Student: The target is a DUF3806 domain-containing protein from Shuttleworthia.

Target sequence: MAQKHTLMEDIHTASEWAAGNLSKTGYRADYSLESIREIERWIQENPQLFEGNSGSIIFAIGSYVGETMNRVYHGSWKTDDSDPQGELNIQVQIGTSIFWPVQRVMKRIRDGEENNLYDYVCAADPNAKSMSAGSFLDRFRRKK

Starting minibinder: QTIKEKIQKLTKIPEKILDIIEKIVAEFSDDDDDDDDGKSPYKQYRLMLGSKYGKNLPPEYKPYVLLYMILKKRLRNQ

Here is the predicted structure of the unmutated complex.
Amino acid sequence: MAQKHTLMEDIHTASEWAAGNLSKTGYRADYSLESIREIERWIQENPQLFEGNSGSIIFAIGSYVGETMNRVYHGSWKTDDSDPQGELNIQVQIGTSIFWPVQRVMKRIRDGEENNLYDYVCAADPNAKSMSAGSFLDRFRRKK
Amino acid sequence: QTIKEKIQKLTKIPEKILDIIEKIVAEFSDDDDDDDDGKSPYKQYRLMLGSKYGKNLPPEYKPYVLLYMILKKRLRNQ
């Protein structure tokens, strides 16, 4: 049995690790949108997890977030095993939209709540994009 | 006292396996700046699991490396 080191196998394995670790430490992790709020609480309550080398944790959480998006919105991973270090090639595609959940988690950790994960995942909803009334109302405000 | 004994009780991982995992985690937890492109989360994930100490880790226990790291950090703050 050769090692399973394809990017897709690593994403799946890391997502399951994140779900298991969250569940074993008191955070519900069932691949629902509400579990992304649990991750936000987890980040706020455990800043020590992200001190030092935290890339492995970030990859695992990002894989979980992306898998959640795929399950909830019927999206798919869009990855390229020929570039195993290109995390910009780790994409979730939902319809014609592309998302980078691993990179978003990294920004959430580095830059804080402006990069809120729940807001990111909710904005990926294809029905919310068709109902982006806020952008429509903002145009009516005539900001010149 | 040992955080390792608490983790062994919670996870029931054999002590020999935990010894290997602890070495992986300790080596990876040091701020080892040997590339400085540590911004790549996937690269760090691969390096953690591909360490020379990890070659003696049976594949079914590779997921527990991350679990050990998380539990160690959480238990230290209790």
């Amino acid at each position: 049995m050769a090692q399973k080191h394809t990017l897709m196998e690593d994403i799946h394995t890391a997502s399951e690790w994140a779900a298991g670790n969250l569940s074993k430490t008191g955070y519900r992790a069932d691949y629902s949108l509400e579990s992304i709020r649990e991750i936000e609480r987890w980040i706020q309550e455990n800043p020590q997890l992200f001190e030092g080398n935290s890339g492995s944790i970030i990859f695992a959480i990002g894989s979980y977030v992306g898998e959640t998006m795929n399950r909830v919105y019927h999206g798919s991973w869009k990855t390229d095993d020929s570039d195993p270090q290109g995390e910009l090639n780790i994409q979730v595609q939902i319809g014609t939209s592309i998302f980078w959940p691993v990179q978003r988690v990294m920004k959430r950790i580095r830059d804080g709540e402006e990069n809120n994960l729940y807001d990111y995942v909710c904005a990926a909803d294809p029905n919310a994009k068709s109902m982006s009334a806020g952008s429509f109302l903002d145009r009516f405000r005539r900001k010149k | 006292q040992t955080i390792k004994e608490k983790i062994q009780k919670l996870t029931k991982i054999p002590e020999k396996i935990l010894d290997i995992i602890e070495k992986i985690v300790a080596e990876f937890s040091d701020d080892d700046d040997d590339d400085d492109d540590g911004k790549s989360p996937y690269k760090q994930y691969r390096l953690m699991l591909g360490s020379k100490y990890g070659k003696n880790l049976p594949p079914e226990y590779k997921p527990y490396v991350l679990l050990y790291m998380i539990l160690k950090k959480r238990l230290r703050n209790q």

All structures and binding effects here come from computation, with nothing measured.

What does the first step, Phe28→Tyr in the binder, do?

Tutor: Phe28 lies in a loop, resting against the target's Asn53 and hydrogen bonding to it through the backbone. The mutation is predicted to destabilize the complex. The variant has no reliable binding pose, so why an added hydroxyl hurts is unclear.

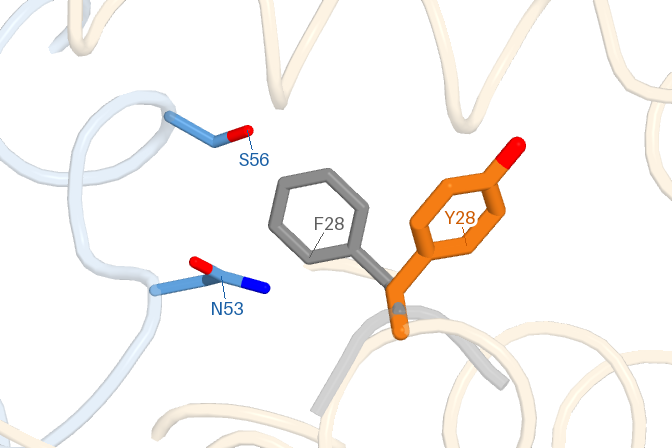
Phe28→Tyr, overlaid on the earlier pose near Asn53 and Ser56, with the old side chain gray, the new one orange and target residues blue. Here and below, any dashes link polar atoms that lie close in one sampled model; the text follows the consensus of the predictions, so the two can differ.

Student: What about Lys62→Arg/Leu67→Met/Ile70→Ser, in the binder's fourth helix?

Tutor: Lys62 grazes the target's His5 and Trp17, Leu67 lies against its Asn21 and Lys24, and Ile70 against its Asn21 and Leu49. Together these mutations are predicted to destabilize the complex, and the placement becomes uncertain. Serine may give up useful nonpolar contact, but no single mutation can be blamed.

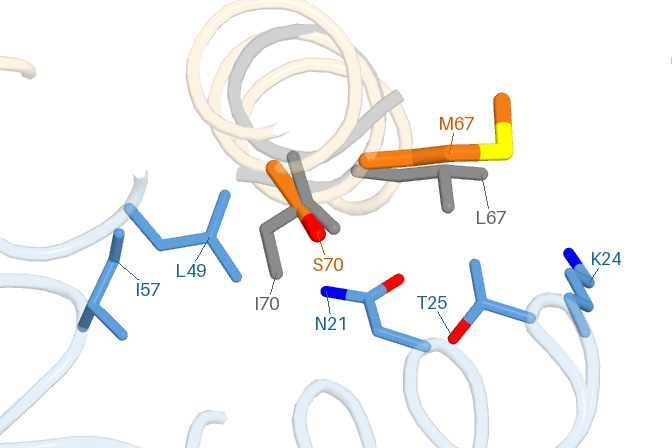
Ile70→Ser and Leu67→Met, overlaid on the earlier pose near target Asn21, Lys24, Leu49 and Ile57.

Student: And Lys43→His?

Tutor: Lys43, in the binder's third helix, only brushes the target's Gln85. Histidine here is predicted to destabilize the complex. No dependable pose emerges, and so marginal a contact does not explain the loss.

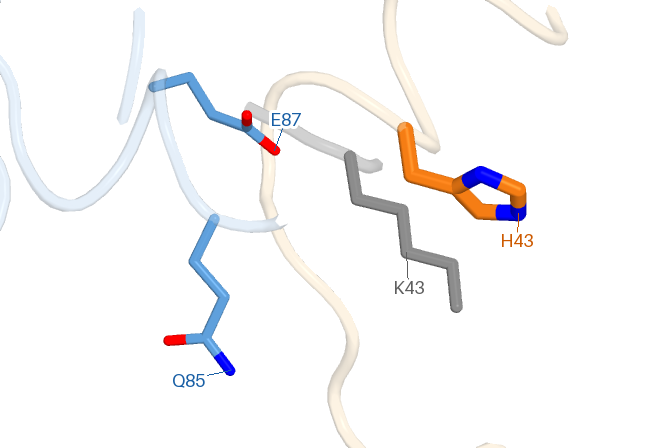
Lys43→His beside target Gln85 and Glu87.

Student: How does Arg74→Val fare?

Tutor: Arg74, late in the fourth helix, hydrogen bonds to the target's Asn46. The prediction is a destabilized complex, with the binder's position unresolved. Valine cannot make that side-chain bond and may be too short to offer much packing in exchange.

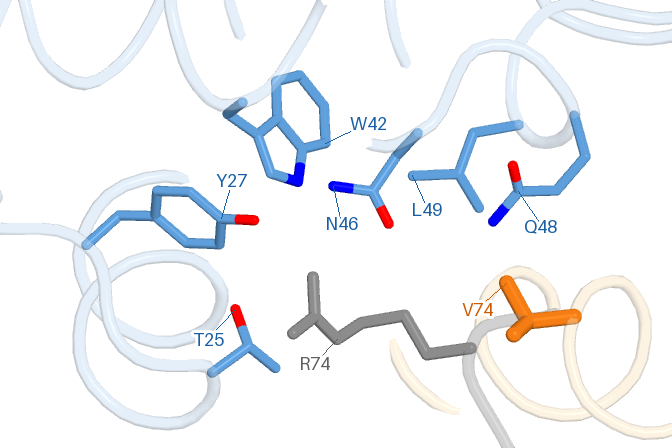
Arg74→Val near target Asn46, Gln48 and Leu49.

Student: What happens with Pro41→Phe/Asn77→Asp?

Tutor: Pro41, early in the third helix, nestles among the target's Gly55, Ile58, Phe59, Glu87, Val102 and Met106. Asn77, in the binder's tail, touches target Gln48. The pair is predicted to destabilize the complex and yields no trustworthy pose. A phenyl ring could overfill the proline's largely hydrophobic pocket, though the new negative charge may also contribute.

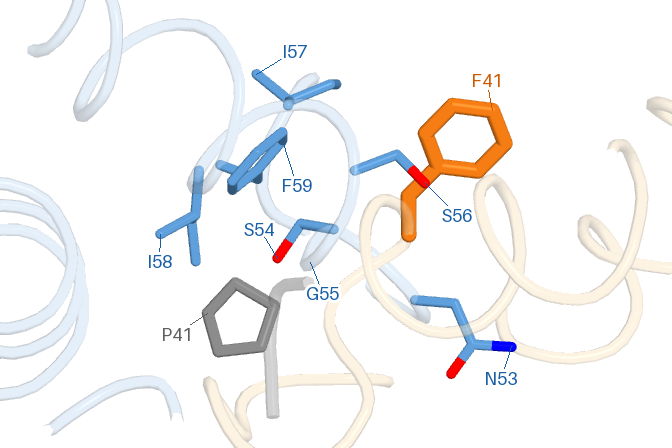
Pro41→Phe, overlaid on the earlier pose near target Gly55, Ile58 and Phe59.

Student: And Tyr45→Asn/Tyr64→Arg/Asn77→Pro?

Tutor: Tyr45, in the third helix, covers the target's Asp10, Ala14, Trp17, Ser56 and Phe59. Tyr64 hardly reaches target Lys24, and Asn77 meets Gln48. This combination is predicted to destabilize the complex. With the pose in doubt, I can only suspect that small, polar asparagine poorly replaces a ring on that broad patch.

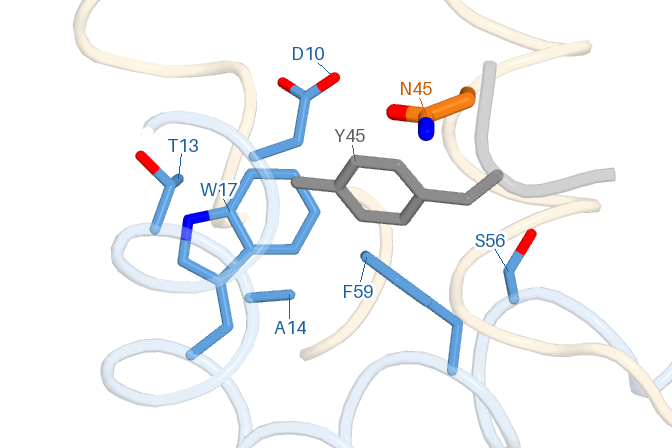
Tyr45→Asn, overlaid on the earlier pose near target Asp10, Ala14, Trp17 and Phe59.

Student: What about Phe28→Lys/Tyr42→Val/Pro63→Tyr?

Tutor: Phe28 contacts the target's Asn53, and Pro63 its Trp17. Tyr42 lies against the target's Leu7, Asp10, Phe59 and Ile90, hydrogen bonding to Asp10. The step is predicted to destabilize the complex, with no clear docking. Valine lacks both the reach and the hydroxyl of tyrosine, a plausible cost that cannot be separated from the other mutations.

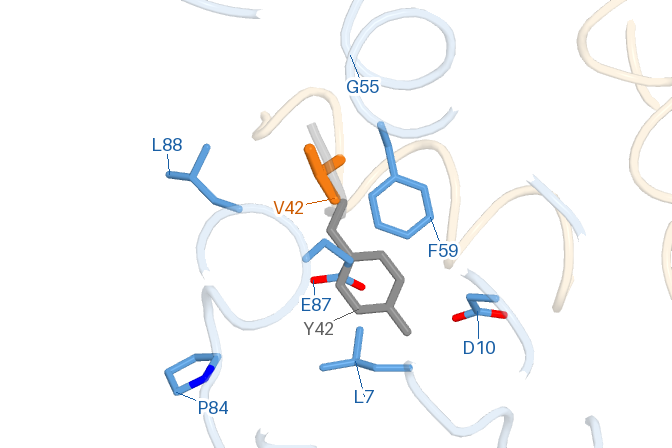
Tyr42→Val near target Leu7, Asp10 and Phe59.

Student: What does Tyr45→Phe do?

Tutor: It removes only the hydroxyl from the ring spanning the target's Asp10, Ala14, Trp17, Ser56 and Phe59. This is predicted to stabilize the complex, and the variant replaces the starting design as the running best. Phe45 keeps that packing except at Asp10, and its backbone hydrogen bonds to Ser56. Nearby, target Glu87 leaves the binder's Pro41, touching Tyr42 and forming a salt bridge with Lys43. The mostly nonpolar patch probably prefers a ring with no hydroxyl to bury.

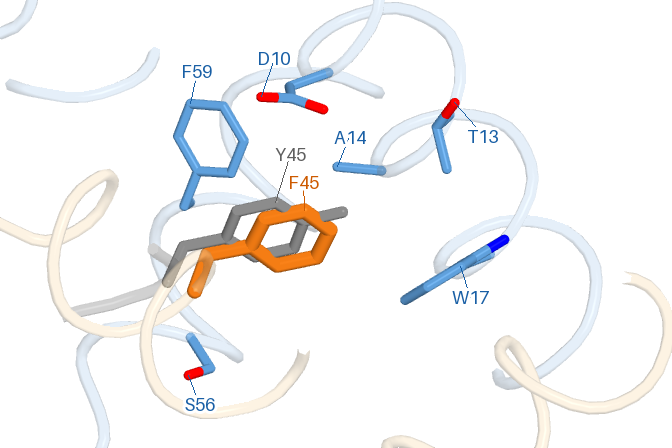
Tyr45→Phe near target Ala14, Trp17, Ser56 and Phe59.

Student: And Pro63→Asp on that design?

Tutor: Pro63, in the fourth helix, sits against the target's Trp17. Aspartate is predicted to destabilize the complex severely, leaving no credible pose. A carboxylate is likely a poorer neighbor for the indole than proline's nonpolar ring.

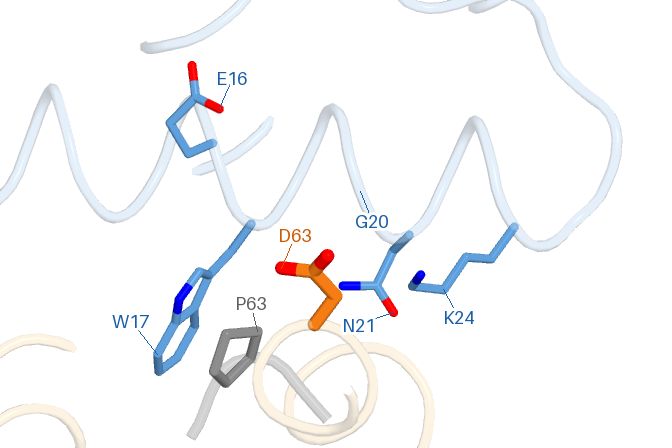
Pro63→Asp near target Trp17, Asn21 and Lys24.

Student: What comes of Leu49→Lys/Arg74→Ile?

Tutor: The binder's Leu49 leans on target Trp17, while Arg74 hydrogen bonds to target Asn46 and touches the target's own Leu49. These mutations are predicted to stabilize the complex greatly, and both enter the running best.

Lys49 still lies along Trp17 and adds a salt bridge to target Asp10, as suits a hydrocarbon stem with a charged tip. Ile74 packs against the target's Asn46 and Leu49, with a backbone hydrogen bond to Gln48. The binder's Ile70 gains target Trp42, and Glu87 returns to Pro41, leaving Tyr42 and Lys43. Isoleucine may fill space that valine could not, but Lys49 could equally account for the gain.

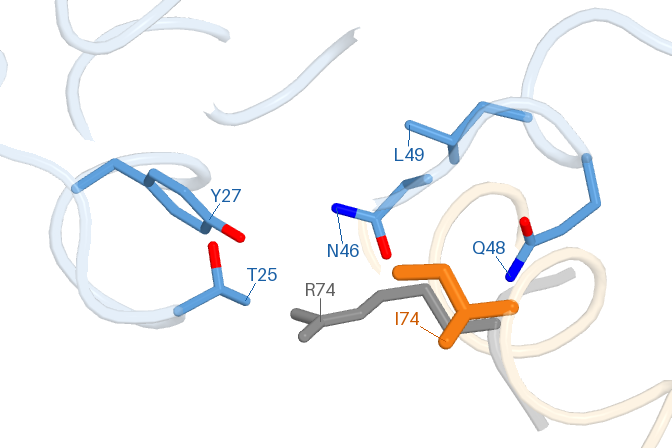
Arg74→Ile near target Asn46, Gln48 and Leu49.

Student: How about Ile70→Thr?

Tutor: Ile70 now sits against the target's Trp42, Leu49 and Ile57. Threonine is predicted to destabilize the complex. It keeps Leu49 and Ile57 and hydrogen bonds to target Asn21, but loses Trp42. The binder's Leu66 and Lys73 also gain hydrogen bonds. These apparently cannot repay the lost hydrophobic packing, which fits the earlier serine result.

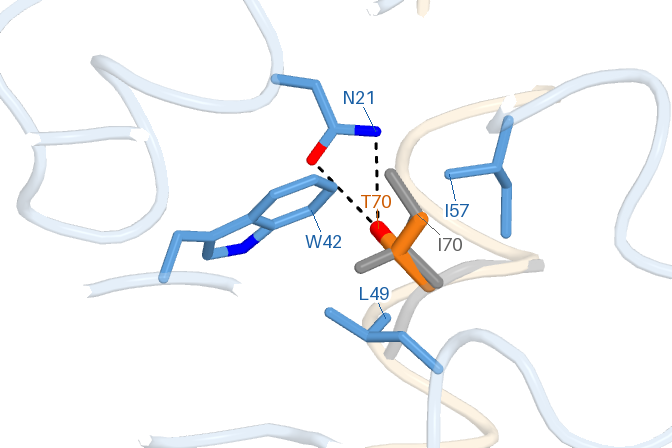
Ile70→Thr among target Asn21, Trp42, Leu49 and Ile57.

Student: And Asp32→Ile/Ser40→Thr/Gly50→Tyr?

Tutor: In the binder's loop, Asp32 skims target Asn53, and Ser40 skims target Gln85 and Glu87. Gly50, in the third helix, has no lasting contact. The trio is predicted to stabilize the complex and is carried into the running best. Thr40 packs against Gln85 and hydrogen bonds to its backbone, while Tyr50 both touches and hydrogen bonds to target Asp10. Ile32 stays peripheral, and Pro41 loses Glu87. Extending the interface at its edges probably helps, though the credit cannot be divided.

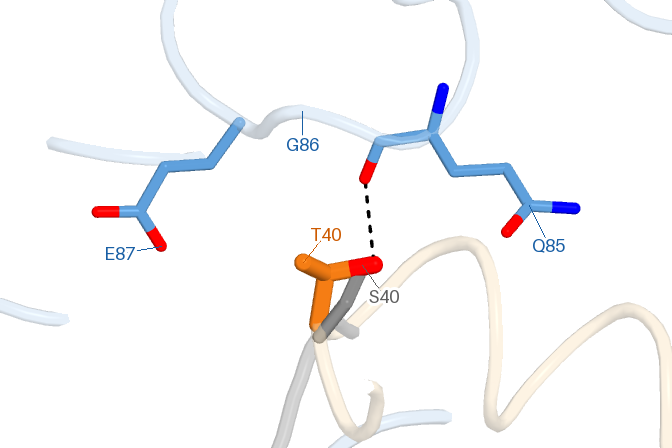
Ser40→Thr beside target Gln85, Gly86 and Glu87.

Student: What does Phe45→Leu/Lys62→Arg/Lys73→Glu do?

Tutor: In the running best, Phe45 contacts the target's Asp10, Ala14, Trp17 and Phe59, and Lys62 lies on Trp17. Lys73 runs along the target's Leu49 and Ile57 and hydrogen bonds to the backbone of Glu51 and Asn53. Strong destabilization of the complex is predicted, without a settled pose. Glutamate cannot donate those hydrogen bonds and leucine covers less surface than phenylalanine, so either could matter, as could the arginine.

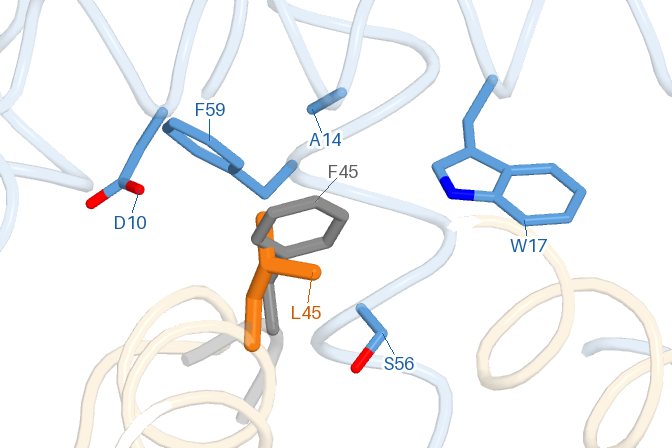
Phe45→Leu near target Ala14, Trp17 and Phe59.

Student: What about Lys43→Gln?

Tutor: Lys43 is again only brushing the target's Gln85. Glutamine is predicted to stabilize the complex, so it joins the running best. Its own contact is just as faint, while the binder's backbone hydrogen bond to target Asn53 shifts from Phe28 to Ser29. The contacts do not really explain the gain, and removing the charge cannot be the whole story, given the histidine result.

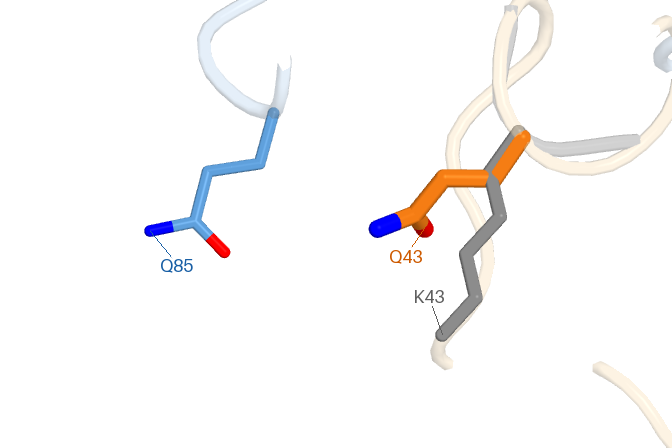
Lys43→Gln beside target Gln85.

Student: And Ser29→Glu/Lys62→Ala/Pro63→Asp?

Tutor: Ser29 makes that backbone bond to target Asn53, and Lys62 and Pro63 both rest on target Trp17. The set is predicted to destabilize the complex sharply, and the binder's placement is unreliable. Stripping nonpolar contact from Trp17 is a reasonable suspect, since Pro63→Asp was already unfavorable alone.

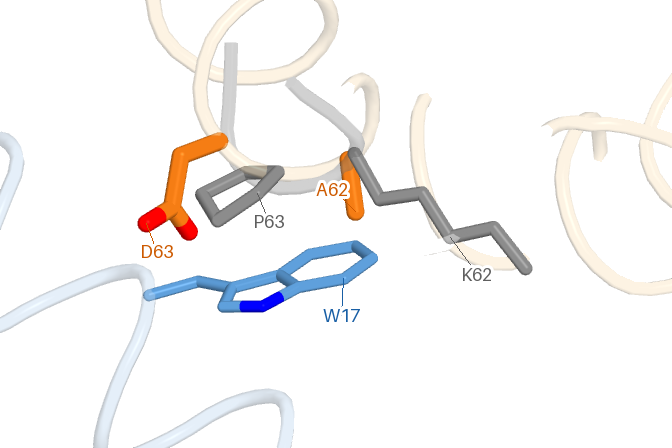
Pro63→Asp and Lys62→Ala, overlaid on the earlier pose beside target Trp17.

Student: How does Leu67→Thr fare?

Tutor: Leu67, in the fourth helix, presses against the target's Asn21. This mutation is predicted to destabilize the complex by a large margin. Thr67 trades the packing for a hydrogen bond to Asn21. The binder's Tyr64 gains a hydrogen bond to target Lys24 and Ile70 reaches Asn21, but Ser29 loses its bond to Asn53. Leucine's shape may matter more than a polar match, and threonine also tends to favor helices less.

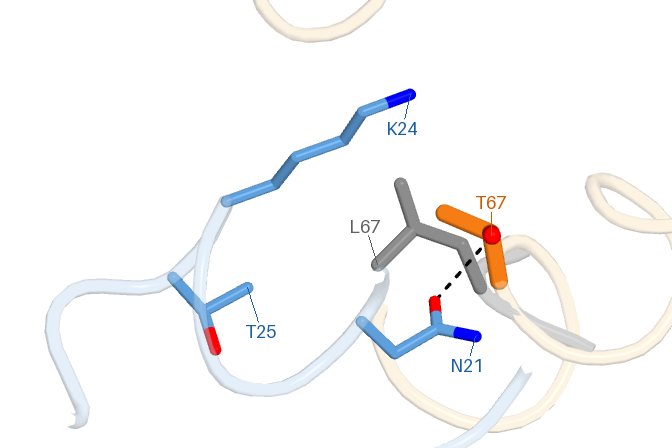
Leu67→Thr near target Asn21, Lys24 and Thr25.

Student: What happens with Lys73→Ile?

Tutor: Lys73 lays its stem on the target's Leu49 and Ile57 and bonds to the backbone at Glu51 and Asn53. Isoleucine is predicted to destabilize the complex substantially. It touches the target's Gln48 and Leu49, but the hydrogen bonds and the Ile57 contact disappear. The binder's Ser29, Ile70 and Ile74 also lose their links to Asn53, Trp42 and Gln48, respectively. Lysine's amine seems to anchor this target loop, which would fit the glutamate result too.

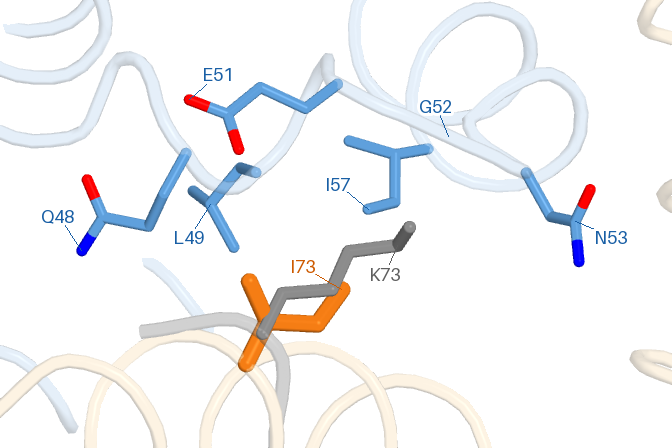
Lys73→Ile near target Gln48, Leu49, Glu51, Asn53 and Ile57.

Student: And Pro63→Asp alone, on the current running best?

Tutor: Pro63 still rests on the target's Trp17. The mutation is predicted to destabilize the complex, though less severely than when it was last made alone. Asp63 keeps contact with Trp17 and forms a salt bridge with target Lys24. The binder's Leu67 and Ile70 add contacts to Asn21, while Ser29 loses its bond to Asn53. An exposed salt bridge probably does not make up for proline's rigidity and nonpolar surface.

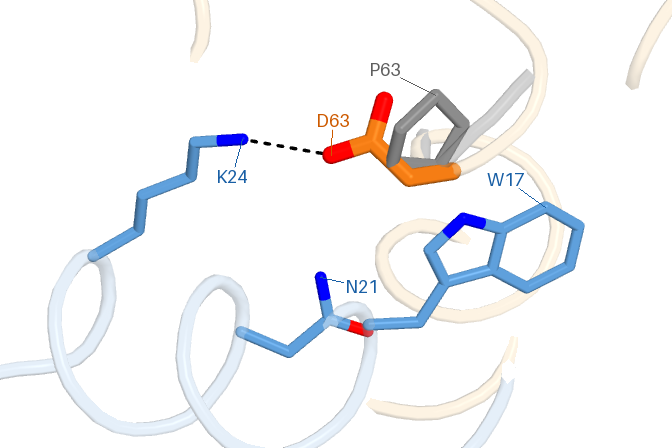
Pro63→Asp with target Trp17, Asn21 and Lys24.

Student: Which design is best overall?

Tutor: The one carrying Asp32→Ile/Ser40→Thr/Lys43→Gln/Tyr45→Phe/Leu49→Lys/Gly50→Tyr/Arg74→Ile. Its complex is predicted to be far more stable than the starting one, and its interface is modelled with confidence.

Final sequence: QTIKEKIQKLTKIPEKILDIIEKIVAEFSDDIDDDDDGKTPYQQFRLMKYSKYGKNLPPEYKPYVLLYMILKKILRNQ

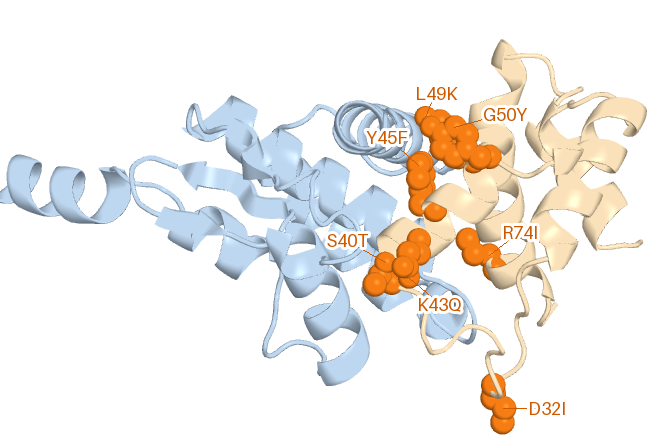
The whole final complex, with the target pale blue, the binder pale orange and side chains that differ from the start as orange spheres.

Student: So what does this target want from a binder?

Tutor: The predictions favor two helices with close nonpolar packing and well-placed polar tips. In the binder's third helix, that means compact Pro41 in the pocket by the target's Ile58, Phe59, Val102 and Met106, and a plain aromatic ring, Phe45, against its Ala14, Trp17 and Phe59. Target Asp10 takes hydrogen bonds from the binder's Tyr42 and Tyr50 and salt bridges from Arg46 and Lys49. Much of this rests on modelled contacts or combined mutations, whereas Phe45 and the peripheral Gln43 were each favored alone.

In the fourth helix, the predictions favor Pro63 on target Trp17, Leu67 on Asn21, and hydrophobic Ile70 and Ile74 around target Leu49, although Ile74 was only assessed together with Lys49. Position 73 suits a long hydrogen bond donor, lysine, that reaches the backbone of the target's Glu51 and Asn53.

They disfavor tyrosine at binder position 28, histidine at 43, aspartate at 63, small polar residues at 67 and 70, replacing Lys73, and valine at 74. On this surface, a new hydrogen bond or salt bridge is not expected to help when it comes at the cost of good packing.